User: An arginine at the start of a helix, followed directly by a proline, marks this site on a winged helix-turn-helix transcriptional regulator from Treponema parvum. The binder is an antibody Fv, with heavy (HC) and light (LC) chains each numbered sequentially.

Target: MDIEKIYNAFREEIPVFTAFSDDERFKLFLRILQAGETGIHVNAVKALSHLSRPAVSHHLKILKTCGLIDFRKSGTKIYYYVSCKDKFSKLKKNLSILSQGIQDTDLEEIASSDEIKEILGSDK

Starting design: VH: QVHLVQSGAEVKEPGSSVTVSCKASGGDFDDLAVSWVRQAPGQGLEWMGGIEAFPGDTTSAQRFQGRVTFTADESTTTVYMDLSSLRSDDTAVYYCARLEISPGRPSSSDGYYLMASWGQGTLVTVSS VL: EIVMTQSPATLSLSSGERATLSCRASRSVSNYLAWYQQKPGQAPRLLIYDASKRATGFSARFAGSGSGTEFTLTISSLQSEDSAIYYCQQADLGMRFTFGQGTKVEIK

Folding the sequences together gives this model.
């Protein structure tokens, strides 16, 4: 098991996990996803919402900064759309690396416990 | 703290247009939200509208719809108010004000905007 | 549209007196209410937010109270630098704002 490989893979995904850690932000993301490639007008995103207008803007900014959504202008109107297909392909790959590492831990635990103690010594 | 510096005074003819600029310094463009408020001589404050620089989303008071436009320029961290079809009763000092989320309220749920910092004002005089 | 109504229009008091300014909303605004101070020739300054919380840089002589539709600003010992116009403002969650017409406070 390569702990550093697992750490590096997972670390790249921390911003995505942080972006999805808020339930209201995830609901907004799903609503934008439902709008498809056409996107959803900012007023329709706001109309979801028991959230204040500044709170919606806060969540959209986090989602945009993480590369999960983007927006386009059409005249004076602003439409949001999901822009993270490649990012999710990477996420799936990196989660598979972690999942495999977890499974390998069950297989390694008996084989290496006494050998690890010997290599690391008795102190701390 | 964000500091707001507005463009200088203007004298305009009826029927023309005016653009007032509001340059923000000491802040991040993506966090910039600005309201515009005017004050005619001897009168109270009148909200005109505003802009959230990210993504450029605007709101206008109904009495100014069709006449007022708000824009933002990322490269200069400046917002603009354009008022068209000027009349003599548009003579006023025009203020920009930076909107900030009320302290102590979660910006993720029920934060609301306060007009925390104000520009110095721009006198626009429309000759009769 | 929420209409904000202030009274009195002008309040003339002696130094050291207690000033009481009223603000009434046409419908409930909960405690999303701010007060601004404007001195002659200057831009307004945020004074009170959340109906009762004082902005940085203002003396404890300024106190806000109220919720729903009725709000009060009190200046407990009026000083000459408090001469100004005071505006209440409802803080709309949708980025729409309404100001009261103002109360002018003068020292006699």
């Amino acid at each position: 098991m390569d702990i550093e490989k697992i750490y590096n893979a997972f670390r790249e995904e921390i911003p995505v996990f942080t972006a999805f850690s808020d339930d209201e932000r995830f609901k907004l993301f799903l609503r934008i996803l439902q709008a498809g490639e056409t996107g959803i007008h900012v007023n329709a995103v706001k109309a979801l919402s028991h959230l204040s207008r500044p709170a919606v803007s806060h969540h959209l900014k986090i989602l945009k900064t993480c590369g999960l959504i983007d927006f386009r202008k059409s005249g004076t109107k602003i439409y949001y759309y999901v822009s993270c297909k490649d990012k999710f392909s990477k996420l799936k790959k990196n989660l598979s690396i972690l999942s495999q590492g977890i499974q390998d831990t069950d297989l390694e635990e008996i084989a290496s416990s006494d050998e690890i103690k010997e290599i690391l010594g008795s102190d701390k | 703290q964000v500091h707001l510096v507005q463009s200088g005074a203007e004298v305009k003819e009826p029927g023309s247009s005016v653009t007032v600029s509001c340059k923000a310094s000491g802040g991040d463009f993506d966090d910039l939200a600005v309201s515009w408020v005017r004050q005619a001589p001897g009168q109270g404050l009148e909200w005109m509208g505003g802009i959230e620089a990210f993504p450029g989303d605007t709101t206008s008071a109904q009495r100014f719809q069709g006449r007022v436009t708000f824009t933002a320029d990322e490269s200069t961290t400046t917002v603009y108010m354009d008022l068209s079809s000027l009349r003599s009763d548009d003579t006023a000092v025009y203020y920009c004000a930076r909107l900030e989320i009320s302290p102590g309220r979660p910006s993720s749920s029920d934060g609301y905007y306060l007009m925390a910092s104000w520009g110095q004002g721009t006198l626009v005089t429309v000759s009769s | 549209e929420i209409v904000m109504t202030q009274s009195p229009a002008t309040l003339s008091l002696s130094s050291g007196e207690r000033a009481t300014l009223s603000c009434r909303a046409s419908r409930s605004v909960s405690n999303y209410l701010a007060w601004y101070q404007q001195k002659p020739g200057q831009a307004p300054r945020l004074l009170i937010y959340d109906a009762s919380k004082r902005a940085t840089g203002f003396s404890a002589r300024f106190a806000g109270s109220g919720s729903g539709t009725e709000f009060t600003l009190t200046i407990s010992s009026l000083q000459s630098e408090d001469s100004a116009i005071y505006y209440c403002q409802q803080a709309d969650l949708g980025m729409r704002f309404t100001f009261g017409q103002g109360t002018k406070v003068e020292i006699k």

How do they meet?

Advisor: All structures and outcomes here come from computation, not experiment. The arginine, target R53, forms a salt bridge with HC E52 and touches LC L93 and M95. CDR-H3 lies along target S52, P54 and H59, while CDR-H2 reaches the strand residues F71 and I78. This design is the first incumbent, the running best that each trial modifies.

User: What happens with HC S108K/Y113F and LC L93F?

Advisor: The variant scores below the incumbent. HC S108 has a backbone hydrogen bond to target H59, HC Y113 rests on P54, and LC L93 lies against S52 and pairs backbones with R53. The added bulk may crowd this stretch, but no reliable pose emerges to show it.

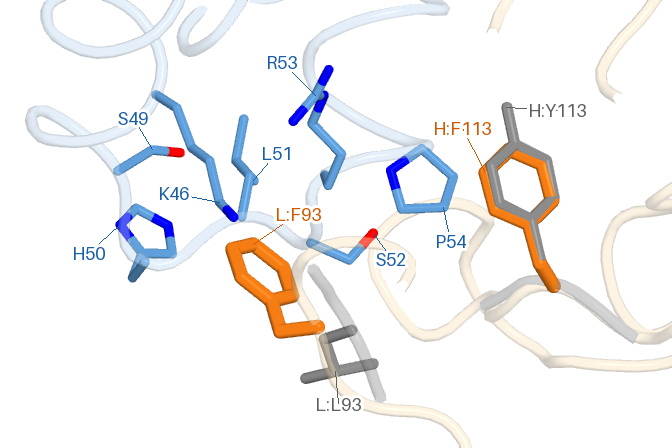
LC L93F and HC Y113F overlaid on the incumbent's pose near target S52, R53 and P54, with old side chains gray, new ones orange and the target blue. Only one of the repeated predictions is pictured each time, with dashes for its possible hydrogen bonds; the discussion ignores those that don't recur across predictions.

User: And HC D30S/F54S/P55T?

Advisor: A predicted loss, with the placement uncertain. In the incumbent, HC D30 grazes target K61, HC F54 covers K61, K64 and F71, and HC P55 meets F71 and I78. Threonine might loosen a loop that proline stiffens, though no single mutation can be blamed.

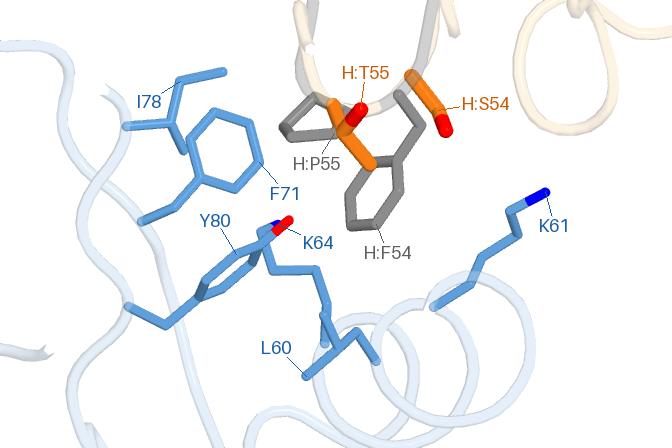
HC P55T/F54S superimposed on the incumbent's pose beside target K61, K64, F71 and I78.

User: How does HC F54W/G111Y/Y113V fare?

Advisor: It scores below the incumbent and cannot be placed confidently. The mutations enlarge the ring beside target F71, remove the ring on P54, and add one at HC G111, whose backbone hydrogen-bonds to S52. That glycine may have little room for a side chain.

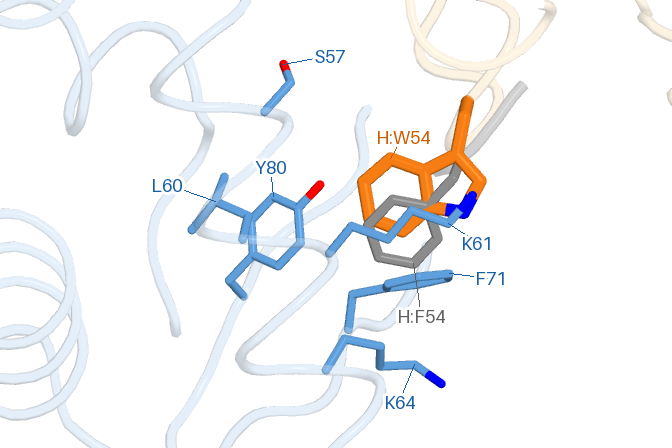
HC F54W near target K61, K64 and F71.

User: What about HC E52S/S109H?

Advisor: The pair brings a predicted loss. HC E52 bridges to target R53 and hydrogen-bonds to S57, while HC S109 pairs backbones with target S52. The new contacts are unresolved, but serine lacks glutamate's charge and reach, a plausible cost.

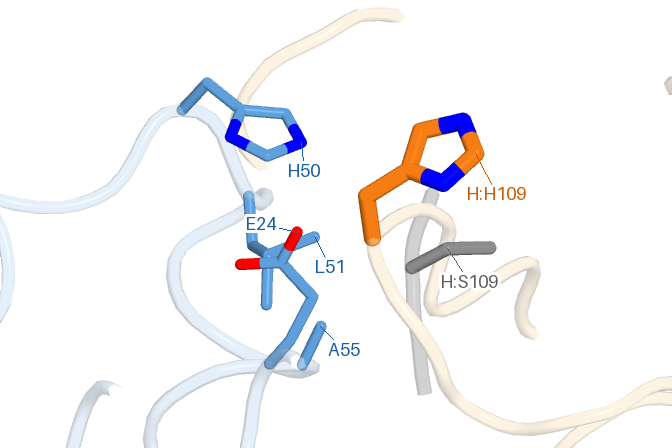
HC S109H near target E24, H50, L51 and A55.

User: And HC E52P alone?

Advisor: This single mutation scores below the incumbent, with no dependable pose. Proline can offer neither the salt bridge to target R53 nor the side-chain hydrogen bond to S57, and it may also distort the start of CDR-H2.

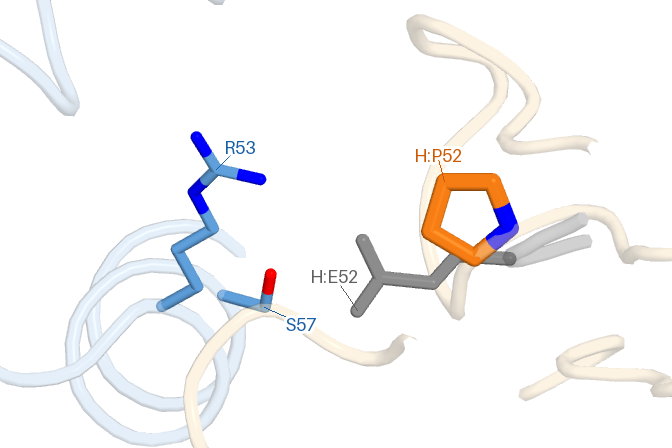
HC E52P beside target R53 and S57.

User: What does HC G111P do?

Advisor: It gives a predicted loss and an unsettled pose. Glycine bonds to target S52 through its backbone. Proline restricts backbone angles and has no amide hydrogen, so it probably cannot preserve that arrangement.

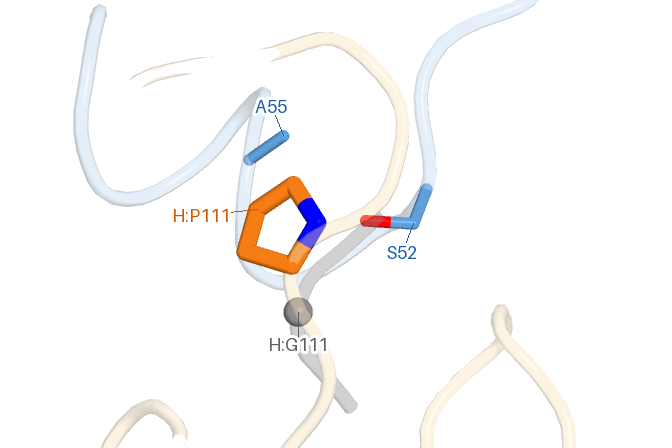
HC G111P beside target S52 and A55.

User: How about HC E52Q/F54G?

Advisor: The incumbent scores above it. Glutamine keeps glutamate's length but not its charge opposite target R53, and glycine removes the ring lying on K61, K64 and F71. With no trustworthy pose, the cause stays open.

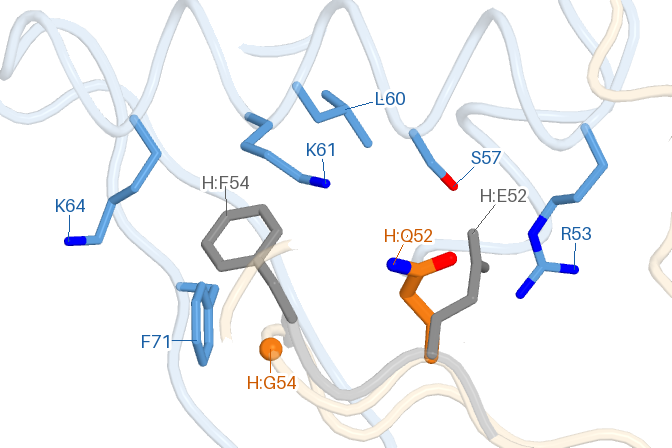
HC E52Q/F54G overlaid on the incumbent's pose near target R53, S57, K61 and F71.

User: What comes of HC S107I/S109I/Y113H?

Advisor: A predicted loss, without a clear binding geometry. HC S107 skims target P54, A55 and H58, HC S109 bonds to the S52 backbone, and HC Y113 leans on P54. Branched, nonpolar isoleucines may fit this polar loop poorly.

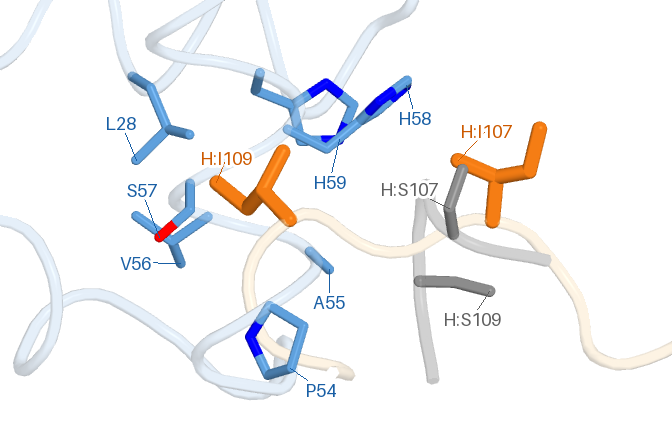
HC S109I/S107I superimposed on the incumbent's pose beside target P54, A55, H58 and H59.

User: And HC P55L/Y113F with LC L93D?

Advisor: That combination scores below the incumbent. It alters nonpolar contacts with target F71 and I78 (HC P55), P54 (HC Y113) and S52 (LC L93). The prediction is too uncertain about the pose to explain the result.

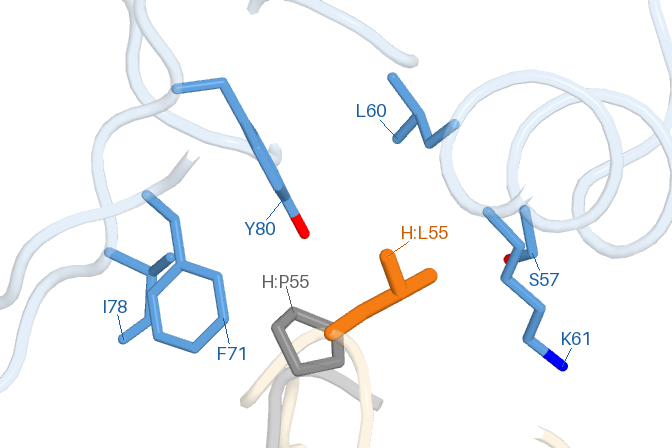
HC P55L near target F71, I78 and Y80.

User: What is the outcome for HC E52K/S109N/G111Y?

Advisor: The prediction is a loss, and the complex is poorly defined. Lysine replaces the acidic partner of target R53 and could repel it. The other mutations enlarge residues whose backbones bond to target S52, which may also contribute.

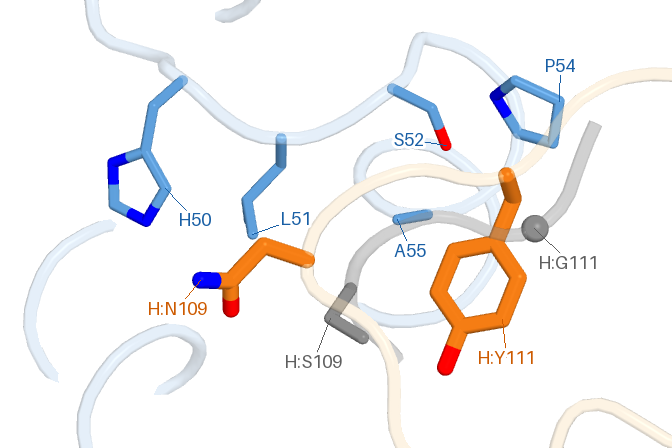
HC S109N/G111Y overlaid on the incumbent's pose near target L51, S52 and P54.

User: What about HC I101Y with LC L93S?

Advisor: This is a large predicted gain, and the variant becomes the incumbent. Isoleucine contacts target P54, whereas tyrosine spreads across P54, A55 and H58. LC S93 gives up leucine's packing and backbone bond, only brushing target S52, R53 and P54.

Nearby contacts shift too. HC S109 trades its backbone pairing with target S52 for a hydrogen bond to D22, packing on E24 and a backbone bond to H59, while HC F54 leaves K61. A broad ring plausibly suits this helix face, and the smaller serine may let CDR-H3 resettle, but the mutations share the credit.

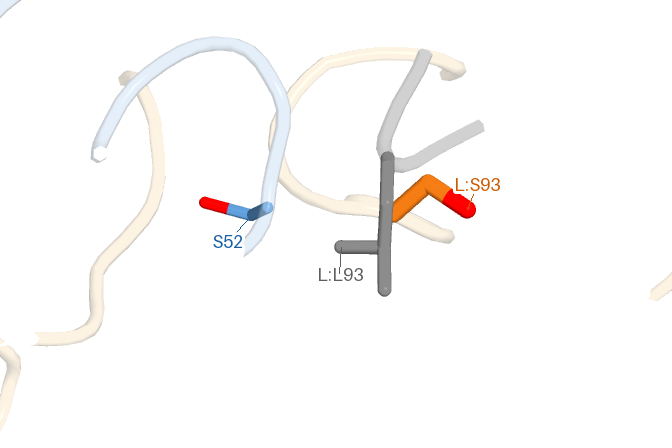
LC L93S beside target S52.

User: From there, what does HC Y101R/D110W/G111I do?

Advisor: It scores far below the new incumbent, with no credible pose. HC Y101 loses the ring covering target P54, A55 and H58. HC D110 packs against L51 and hydrogen-bonds to both the backbone and side chain of S52, which HC G111 also holds. Tryptophan and isoleucine likely disrupt that close polar fit.

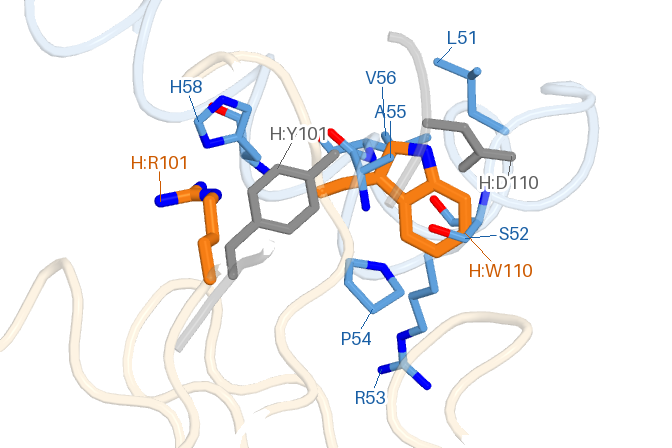
HC D110W/Y101R superimposed on the incumbent's pose near target L51, S52, P54 and H58.

User: And LC M95D?

Advisor: A predicted gain, so it is carried forward. Methionine lies against target R53 and P54. Aspartate keeps those contacts and adds a salt bridge to R53. Since this is the only mutation, charge pairing is the likely explanation.

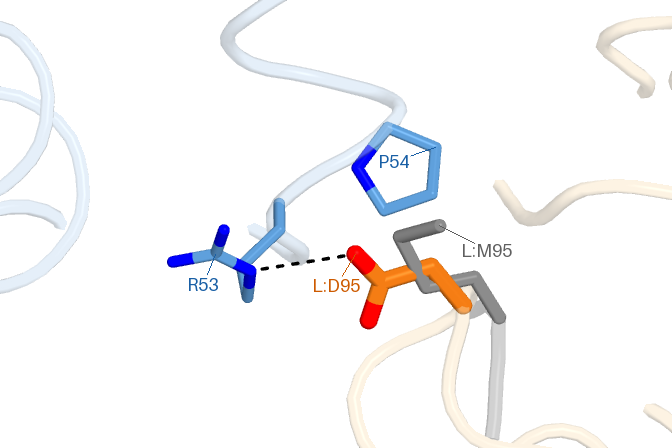
LC M95D beside target R53 and P54.

User: How does HC F54N/G56A with LC K53T fare?

Advisor: It scores above the incumbent and replaces it. HC N54 still touches target F71 but drops phenylalanine's contact with K64. HC A56, like glycine, only grazes I78, and LC position 53 has no consistent target contact before or after. The contacts do not explain the gain, though they suggest HC position 54 can do without a ring.

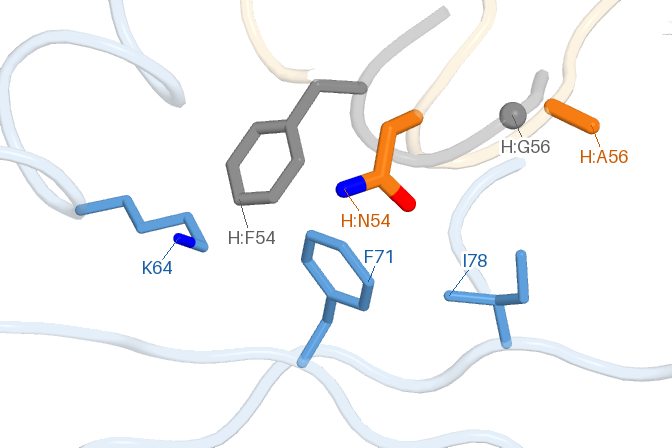
HC F54N/G56A near target K64, F71 and I78.

User: What about HC G111I/Y112F/Y113F?

Advisor: The result is a large predicted loss, so the incumbent stays. HC Y112 skims target P54 and HC Y113 rests on it, and both lose their hydroxyls. Isoleucine replaces the glycine bonded to target S52. The pose is unreliable, but crowding there would fit the losses in every trial that replaces HC G111.

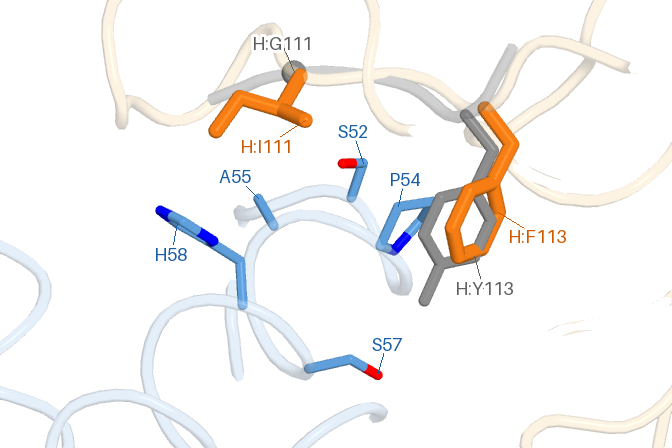
HC G111I/Y113F near target S52, P54 and A55.

User: Which design is best overall?

Advisor: The one carrying HC F54N/G56A/I101Y and LC K53T/L93S/M95D. It scores far above the start, with moderate confidence in its predicted interface.

Final design: VH: QVHLVQSGAEVKEPGSSVTVSCKASGGDFDDLAVSWVRQAPGQGLEWMGGIEANPADTTSAQRFQGRVTFTADESTTTVYMDLSSLRSDDTAVYYCARLEYSPGRPSSSDGYYLMASWGQGTLVTVSS VL: EIVMTQSPATLSLSSGERATLSCRASRSVSNYLAWYQQKPGQAPRLLIYDASTRATGFSARFAGSGSGTEFTLTISSLQSEDSAIYYCQQADSGDRFTFGQGTKVEIK

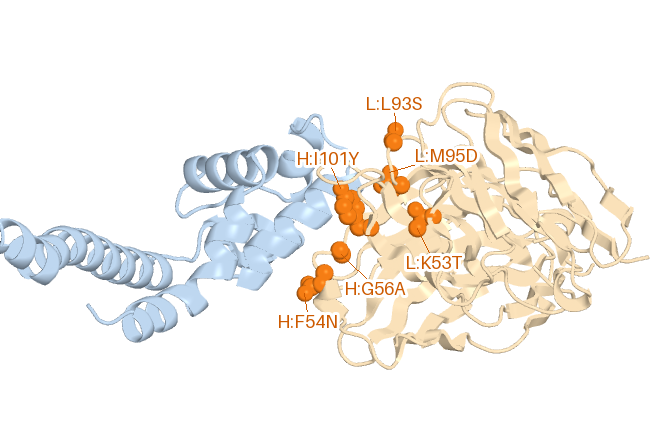
The whole final complex, with the target pale blue, the binder pale orange and side chains that differ from the start as orange spheres.

User: What does this target want from a binder?

Advisor: The predictions favor acidic side chains facing its basic residues. In the final model, LC D95 pairs with target R53, HC D57 with R53 and K46, and HC D31 with K61. HC E52 now bridges to K46 and still hydrogen-bonds to S57.

They also favor tyrosines around target P54, at HC 101 and 113, the former arriving together with a small serine at LC 93. HC P55 supplies nonpolar packing against target V42, F71, I78 and Y80. Compact residues suit the CDR-H3 loop, where HC S109 reaches target D22, E24 and H59, and HC D110 and G111 hold S52.

The clearest things to avoid are prolines at HC 52 and 111, each a predicted loss alone. Other replacements of HC E52 or Y113, and bulky residues at HC 109 to 111, also look unfavorable, although that evidence comes only from combined mutations.